Nanobody substitutions against a YCII-related protein

The target is a YCII-related domain-containing protein from the Rhizobium/Agrobacterium group. Its site spans a helical surface, a loop and a neighbouring strand.

Target sequence: MIVARYAVSDPGKAAERSRLIEEHKAYLHGAAIRILLSGPSAPPAEGKGSTAIVMAQVETLAEFEAFSAGDPFVRSGVYASVDIFEWRPSLGLLLESL

Starting nanobody: QVQLQESGGGLVQPGGSLRLSCAASGFTGRVLADSWVRQAPGEGREWVSTIVVSTGTTYYADSVEGRFTIARDNVKNTLYLLMDSLKSDDTAVYYCARWVLLPGGRYEYYWGQGTQVTVSS

The predicted pose of the binder on its target:
């Protein structure tokens, strides 16, 4: 299955984010799950923290949840919230690459 | 009306030990992970340790690895931090924190009230 995560950073934790960014990148690069795409996104409104999207191929939602809980940005609270959901791509130029 | 309530902080000499406890109540969602975070005077919050509920996997900051141990008692719904070989640099307010899947389908991060740990040198 393919799972997406939309993460919203706490704007009050910019210093902590700066201290953890390299560990966060290393966690994603060394992932045991198959990460399809990961990247920053524009925050939805002024005054909101930065945001990011990850898409991964996993056997179960619980597998991705456990991976997400180990992310330095999740376990430290640099992310204030995340949305985790199954994504079923059905149309688009990249569909054959999945 | 969710609550995270820390206890067990206090004054201790360098090389001493403490056990922190965090009692959780009022959570209606699924708990994903529990953490300890600390804040020294005049500094930002520093992550200390995390336990992933589903796997029991533990993570530690480099500054505390080998000295601190995180544990959960799922029956009592209590999180612990066992702190050994305490140093003056460990002086901080310690917070427990929790990731929860809310009934609306969002994972959110909650904080406790904090407990003071003072390592006098």
């Amino acid at each position: 299955m393919i799972v997406a995560r939309y993460a919203v950073s706490d704007p009050g934790k910019a210093a902590e984010r700066s201290r953890l960014i390299e560990e966060h990148k290393a966690y994603l690069h060394g992932a045991a799950i198959r990460i399809l795409l990961s990247g920053p996104s524009a925050p939805p409104a002024e005054g909101k923290g930065s945001t990011a999207i990850v898409m991964a191929q996993v056997e179960t939602l619980a597998e991705f949840e456990a991976f997400s809980a180990g992310d330095p940005f999740v376990r430290s609270g640099v992310y204030a919230s995340v949305d985790i959901f199954e994504w079923r791509p059905s149309l688009g130029l990249l569909l054959e690459s999945l | 009306q969710v609550q995270l309530q820390e206890s067990g902080g206090g004054l201790v000499q360098p090389g001493g030990s403490l056990r922190l406890s965090c009692a959780a109540s009022g959570f209606t969602g699924r708990v994903l992970a529990d953490s300890w975070v600390r804040q020294a005077p005049g500094e930002g919050r520093e992550w200390v340790s995390t336990i992933v509920v589903s796997t029991g996997t533990t993570y530690y900051a480099d500054s505390v690895e080998g000295r601190f141990t995180i544990a959960r008692d799922n029956v009592k719904n209590t999180l612990y931090l066992l702190m050994d070989s305490l140093k003056s640099d460990d002086t901080a307010v310690y917070y427990c924190a929790r990731w929860v899947l809310l009934p609306g389908g969002r994972y959110e991060y909650y904080w406790g009230q904090g407990t003071q740990v003072t390592v006098s040198s």

The site lies mainly between target Leu61 and Ile84, with the strand beginning at Ser81. Residues are numbered sequentially along each chain, not by an antibody scheme. Every structure and every effect on binding here comes from computation rather than experiment. Each mutant is built on and compared with the baseline, the best design so far.

1. In the starting nanobody, Leu32 rests against target Glu65, and Val52 against target Ala66 and Ala69. Tyr109 hydrogen-bonds to the target's Arg75 backbone and touches its Ser76 and Gly77. Where does L32V/V52I/Y109L belong: stronger binder, weaker binder, or no change? Result: a stronger binder by prediction, and the new baseline. Val32 and Ile52 keep the same partners, while Leu109 touches target Gly77 and forms a backbone hydrogen bond with Ala80. The fit may be snugger, but this mutant cannot tell us which substitution is responsible.

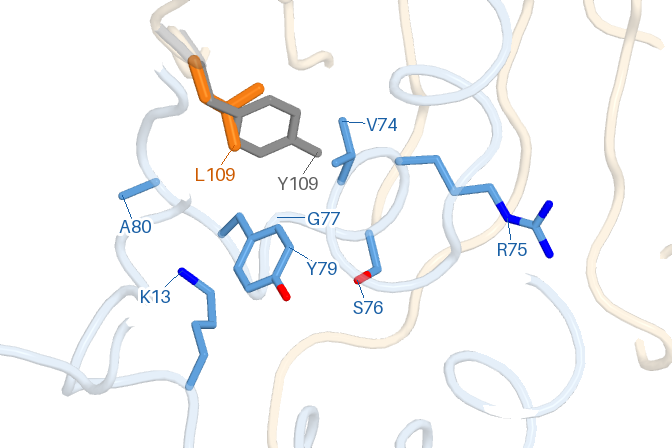
Y109L near target Arg75, Ser76, Gly77 and Ala80, with the old side chain gray, the new one orange and target residues blue. These views use one predicted model apiece and draw its polar contacts as dashes; the text goes by what most predictions agree on, which may be fewer bonds.

2. Ser54, in the binder's CDR2, only grazes target Ala66. How would S54Y change the interaction? Result: it is predicted to strengthen it, and the substitution is carried forward. Tyr54 lies against target Ala62, plausibly because its ring reaches helical surface that serine cannot.

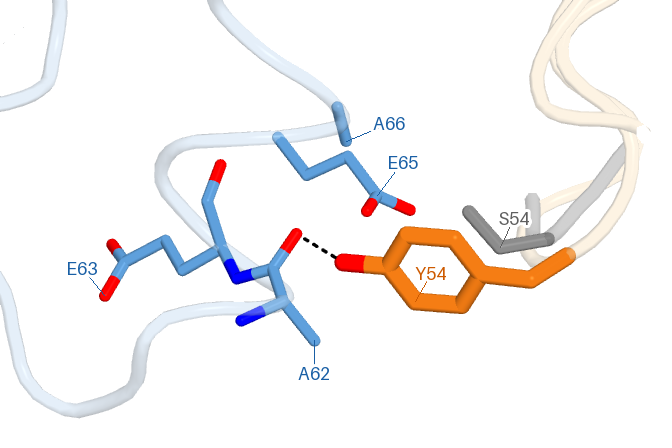
S54Y beside target Ala62, Glu63, Glu65 and Ala66.

3. In CDR3, Val100 has no lasting target contact, while Leu109 meets target Gly77 and Ala80. How does V100A/L109Y affect the favourability of binding? Result: computed favourability goes up, and this becomes the baseline. Ala100 also lacks a regular partner, but Tyr109 touches target Val74 and hydrogen-bonds to the backbones of Val74 and Arg75. Binder Ser35 and Arg45 lose hydrogen bonds to the target, and Arg45 no longer sits near the like charge of target Lys13. Either substitution could account for the gain.

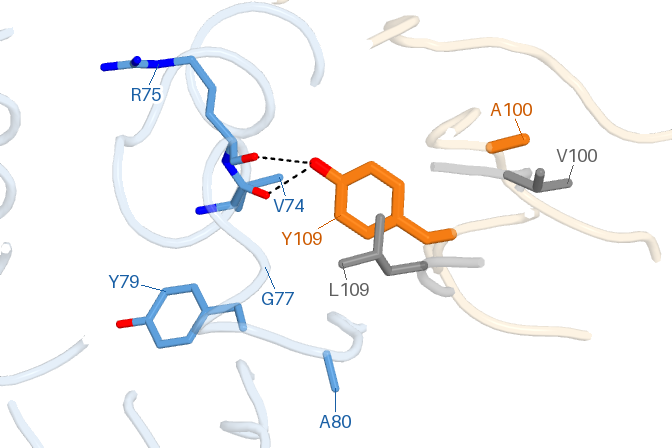
V100A/L109Y with target Val74, Arg75, Gly77 and Ala80.

4. Binder Ile52 and Tyr54 cover the target's helical alanines. Tyr107 touches target Glu65, Val82 and Ile84, hydrogen-bonding to Glu65 and pairing backbones with Val82. Is I52T/Y54P/Y107W predicted to improve on the baseline? Result: no, it is a large step backward. No reliable binding arrangement emerges. Reduced nonpolar contact, a loop constrained by proline or crowding by tryptophan could each contribute.

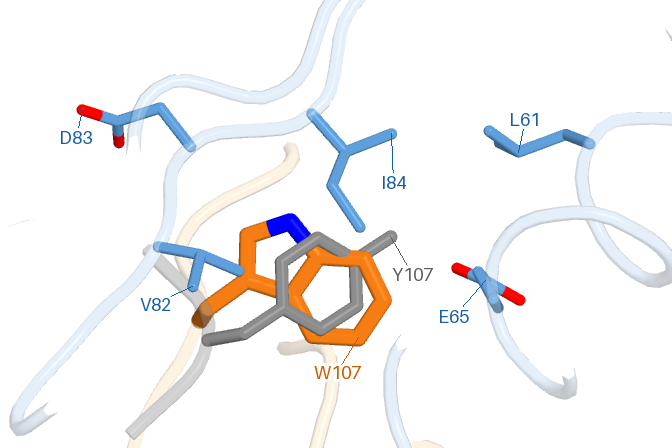
Y107W overlaid on the baseline pose, near target Glu65, Val82 and Ile84.

5. Binder Trp99 lies across target Val74, Ala80, Ser81 and Val82. Ile52 covers target Ala66 and Ala69, and Tyr109 bonds to the target backbone. Does I52V/W99L/Y109D undermine what the baseline does well? Result: yes, predicted binding suffers badly. The nanobody cannot be placed with confidence. Losing two aromatic rings is a plausible cause, though the substitutions are not separated here.

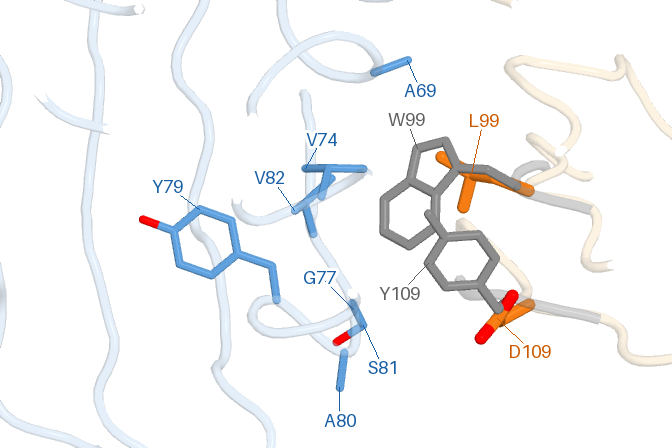
W99L/Y109D overlaid on the baseline pose, near target Val74, Gly77, Ala80 and Val82.

6. Binder Tyr109 hydrogen-bonds to the backbone at target Val74 and Arg75. Does Y109P give a stronger binder, a weaker binder, or no change? Result: a much weaker predicted binder. Pro109 just brushes target Ala80, and binder Trp99 loses contact with target Ala80, Ser81 and Val82. Proline cannot donate hydrogen bonds and probably distorts CDR3, spreading the damage beyond its own position.

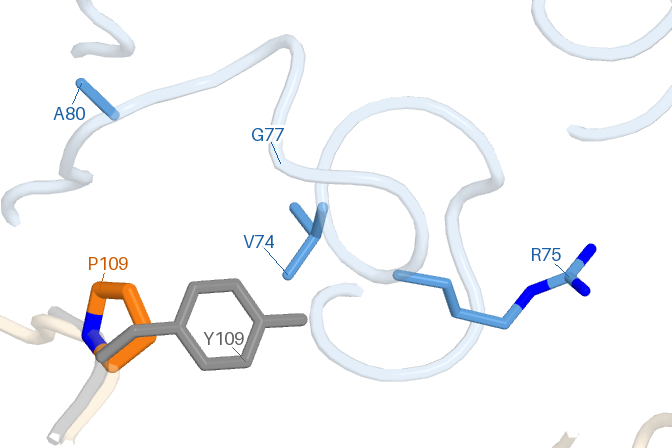
Y109P beside target Val74, Arg75, Gly77 and Ala80.

7. Binder Val53 has no consistent target partner, whereas Trp99 spans the patch around target Val74 and Val82. How would V53W/W99L change the interaction? Result: it is expected to weaken it greatly. The modelled complex is uncertain. Leucine may be too small for the patch, although the bulk added at position 53 could also interfere.

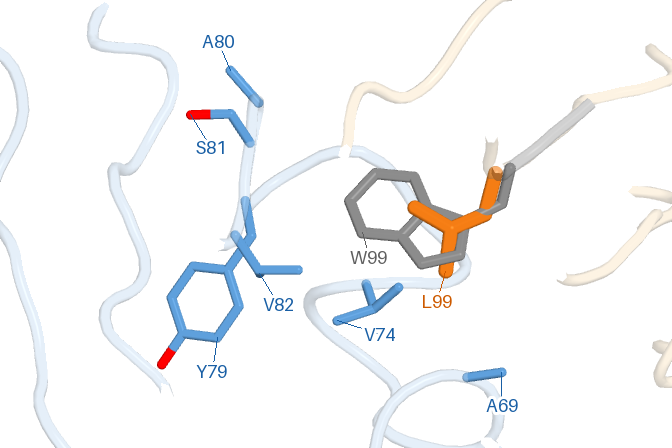
W99L among target Val74, Ala80, Ser81 and Val82.

8. Binder Tyr54 rests on target Ala62. What does Y54S do to the favourability of binding? Result: it is about unaffected in the prediction, and the baseline keeps tyrosine. Ser54 again skims target Ala66. The ring's advantage in mutant 2 may depend on the surrounding sequence; the contacts do not explain the difference.

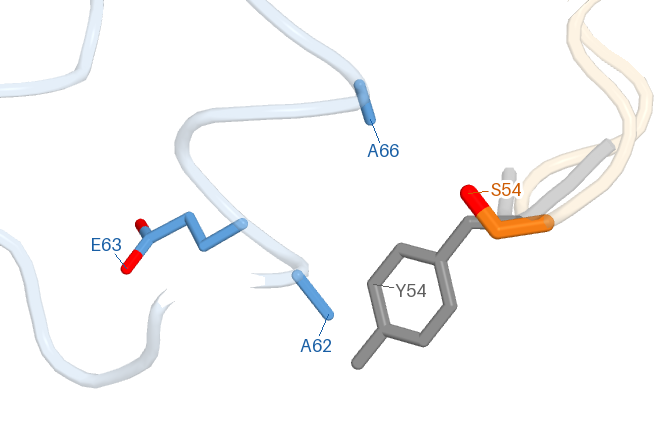
Y54S beside target Ala62, Glu63 and Ala66.

9. Binder Tyr59 sits against target Gly70 and Arg75, and Tyr109 engages target Val74 and Arg75. Is Y59Q/Y109M a predicted improvement? Result: no, it falls far behind. Gln59 scarcely reaches the old partners, Met109 touches target Arg75 without the hydrogen bonds, and binder Thr50 loses its contact with that arginine. Together, the substitutions seem to loosen the fit around Arg75.

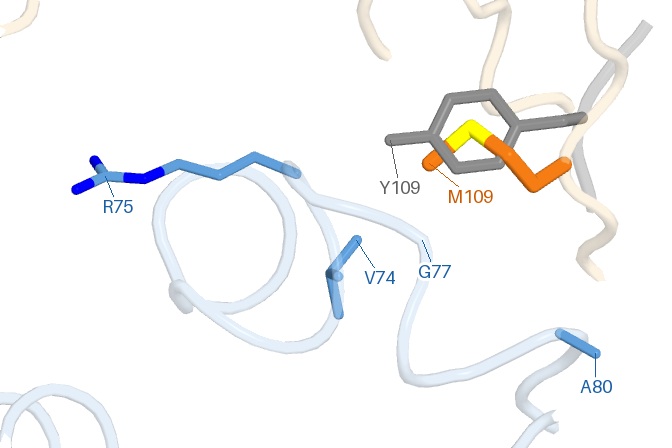
Y109M near target Val74, Arg75, Gly77 and Ala80.

10. Binder Trp99 bridges target Val74 and the stretch from Ala80 to Val82. Does W99S undermine the baseline? Result: yes, it severely undermines predicted binding. No dependable placement is found. Because this substitution stands alone, it shows that the position matters, probably because a small polar side chain cannot cover the surface that tryptophan does.

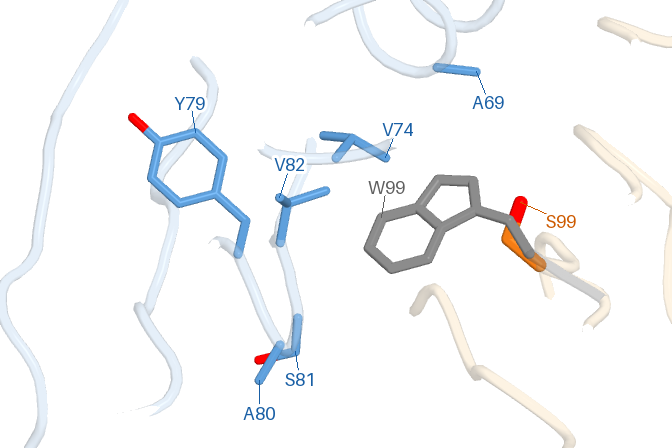
W99S overlaid on the baseline pose, near target Val74, Ala80, Ser81 and Val82.

11. Val32, in CDR1, touches target Glu65. Which bin takes V32L: stronger binder, weaker binder, or no change? Result: a weaker binder, as computed. Leu32 still touches Glu65, so the contacts offer no explanation. The shorter valine may simply fit better against the helix.

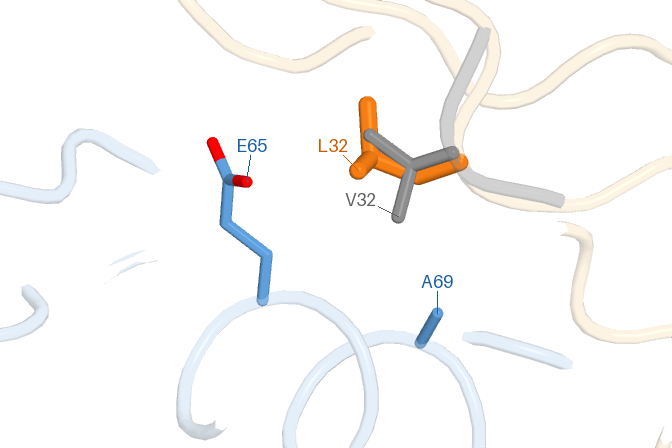
V32L beside target Glu65 and Ala69.

12. Binder Arg106 touches target Ser81 and forms a salt bridge with Asp83, while Tyr107 hydrogen-bonds to target Glu65 and lies along the strand. How would R106E/Y107F change the interaction? Result: it is predicted to weaken it sharply. The new contacts cannot be assigned reliably. Glutamate could repel Asp83, and phenylalanine lacks tyrosine's hydroxyl, so either or both may be responsible.

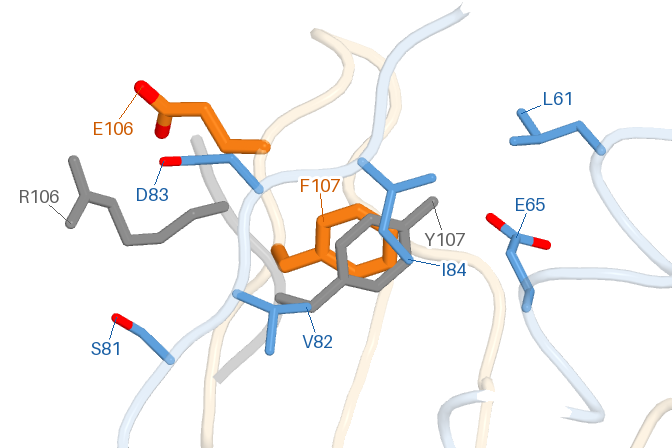
R106E/Y107F overlaid on the baseline pose, near target Glu65, Ser81, Asp83 and Ile84.

13. Binder Tyr54 touches target Ala62, and Trp99 and Tyr109 both meet target Val74. How is the favourability of binding affected by Y54S/W99F/Y109N? Result: computed favourability drops steeply. No convincing complex appears. Since Y54S alone changes little, the likely cause is the smaller ring at 99, the shorter side chain at 109, or both.

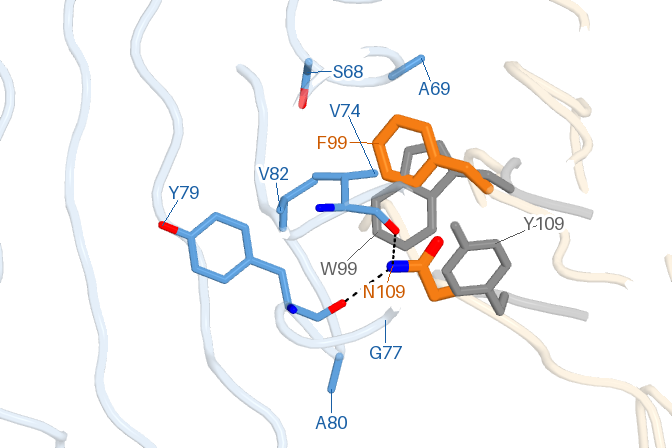
W99F/Y109N with target Val74, Gly77, Ala80 and Val82.

14. Binder Trp99 reaches the target strand, while Tyr109 bonds to the backbone of target Val74 and Arg75. Should we expect W99N/Y109I to improve on the baseline? Result: no, the prediction is a major step backward. The binding geometry is unresolved. Asparagine probably shares serine's shortcomings at 99, and isoleucine's side chain offers no hydrogen bond.

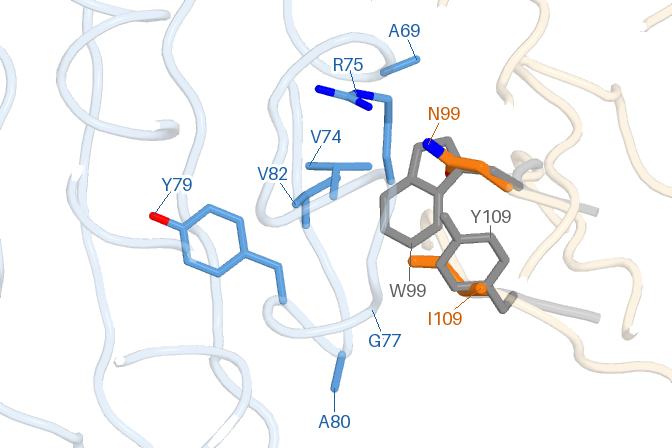
W99N/Y109I with target Val74, Arg75, Ala80 and Val82.

15. Binder Arg106 pairs its positive charge with target Asp83 and touches Ser81. Does R106Y undercut the baseline's strengths? Result: yes, predicted binding is far poorer. The nanobody has no well-defined position on the target. A rigid, neutral ring apparently cannot replace a flexible, positive side chain beside this aspartate.

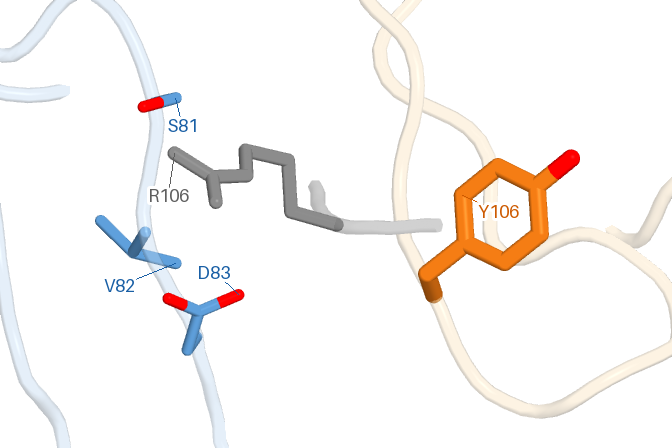
R106Y overlaid on the baseline pose, near target Ser81, Val82 and Asp83.

16. Leu101, in CDR3, makes no persistent contact with the target. How would you sort L101S: stronger binder, weaker binder, or no change? Result: a stronger predicted binder, which becomes the baseline. Ser101 has no regular partner either, but binder Gly105 gains a backbone hydrogen bond with target Ile84, while Tyr109 loses its bond to target Arg75. The effect is probably indirect, with the loop settling differently along the strand.

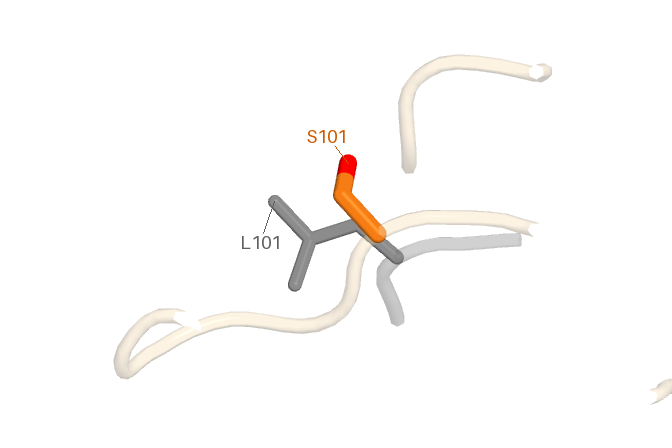
L101S, with no target residue close enough to be drawn.

17. Binder Val32 sits against the acidic target Glu65. How would V32K change the interaction? Result: it is predicted to weaken it greatly. No trustworthy arrangement is found, despite the prospect of a salt bridge. Taken with V32L, this suggests there is little room for a longer side chain.

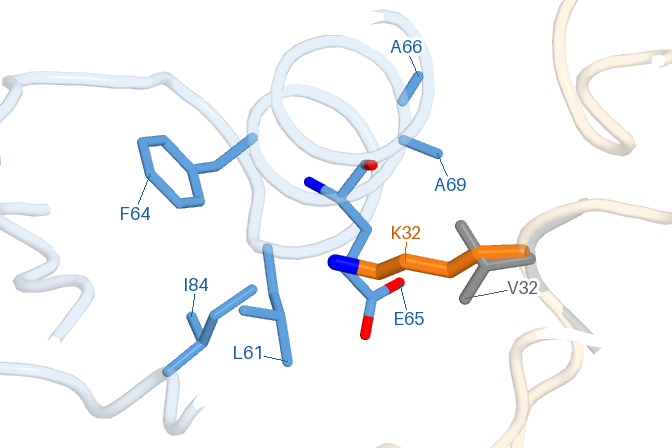
V32K overlaid on the baseline pose, near target Glu65, Ala66 and Ala69.

The best design overall is mutant 16, predicted to bind far better than the start. It carries L32V/V52I/S54Y/V100A/L101S, with tyrosine back at position 109.

Final nanobody: QVQLQESGGGLVQPGGSLRLSCAASGFTGRVVADSWVRQAPGEGREWVSTIIVYTGTTYYADSVEGRFTIARDNVKNTLYLLMDSLKSDDTAVYYCARWASLPGGRYEYYWGQGTQVTVSS

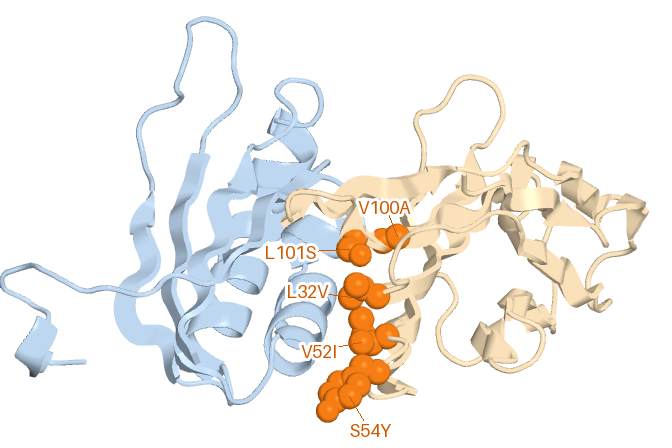
The whole final complex, with the target pale blue, the binder pale orange and side chains that differ from the start as orange spheres.

What, then, does this target want? The predictions favour a CDR3 that runs along the target strand, with Gly105 and Tyr107 bonding to the backbones of target Ile84 and Val82. They favour tryptophan at 99 across target Val74 and Val82, arginine at 106 beside target Asp83, and tyrosine at 109 bonding to the target's Val74 backbone. In the final model Arg106 touches Asp83 without the salt bridge, so its shape may matter as well as its charge. Tyr107 also bonds to target Glu65 and looks worth keeping, though it is never substituted alone.

On the helical surface, the favoured design sets Arg30 and a compact Val32 against target Glu65. Ile52 and the more dispensable Tyr54 cover the target's alanines, while Trp47, Thr50 and Tyr59 meet target Arg75. Small residues at binder positions 100 and 101 suit the loop without steadily touching the target. The predictions argue against lengthening residue 32, shrinking Trp99, trading Arg106 for tyrosine and probably for an acid, or putting proline at 109.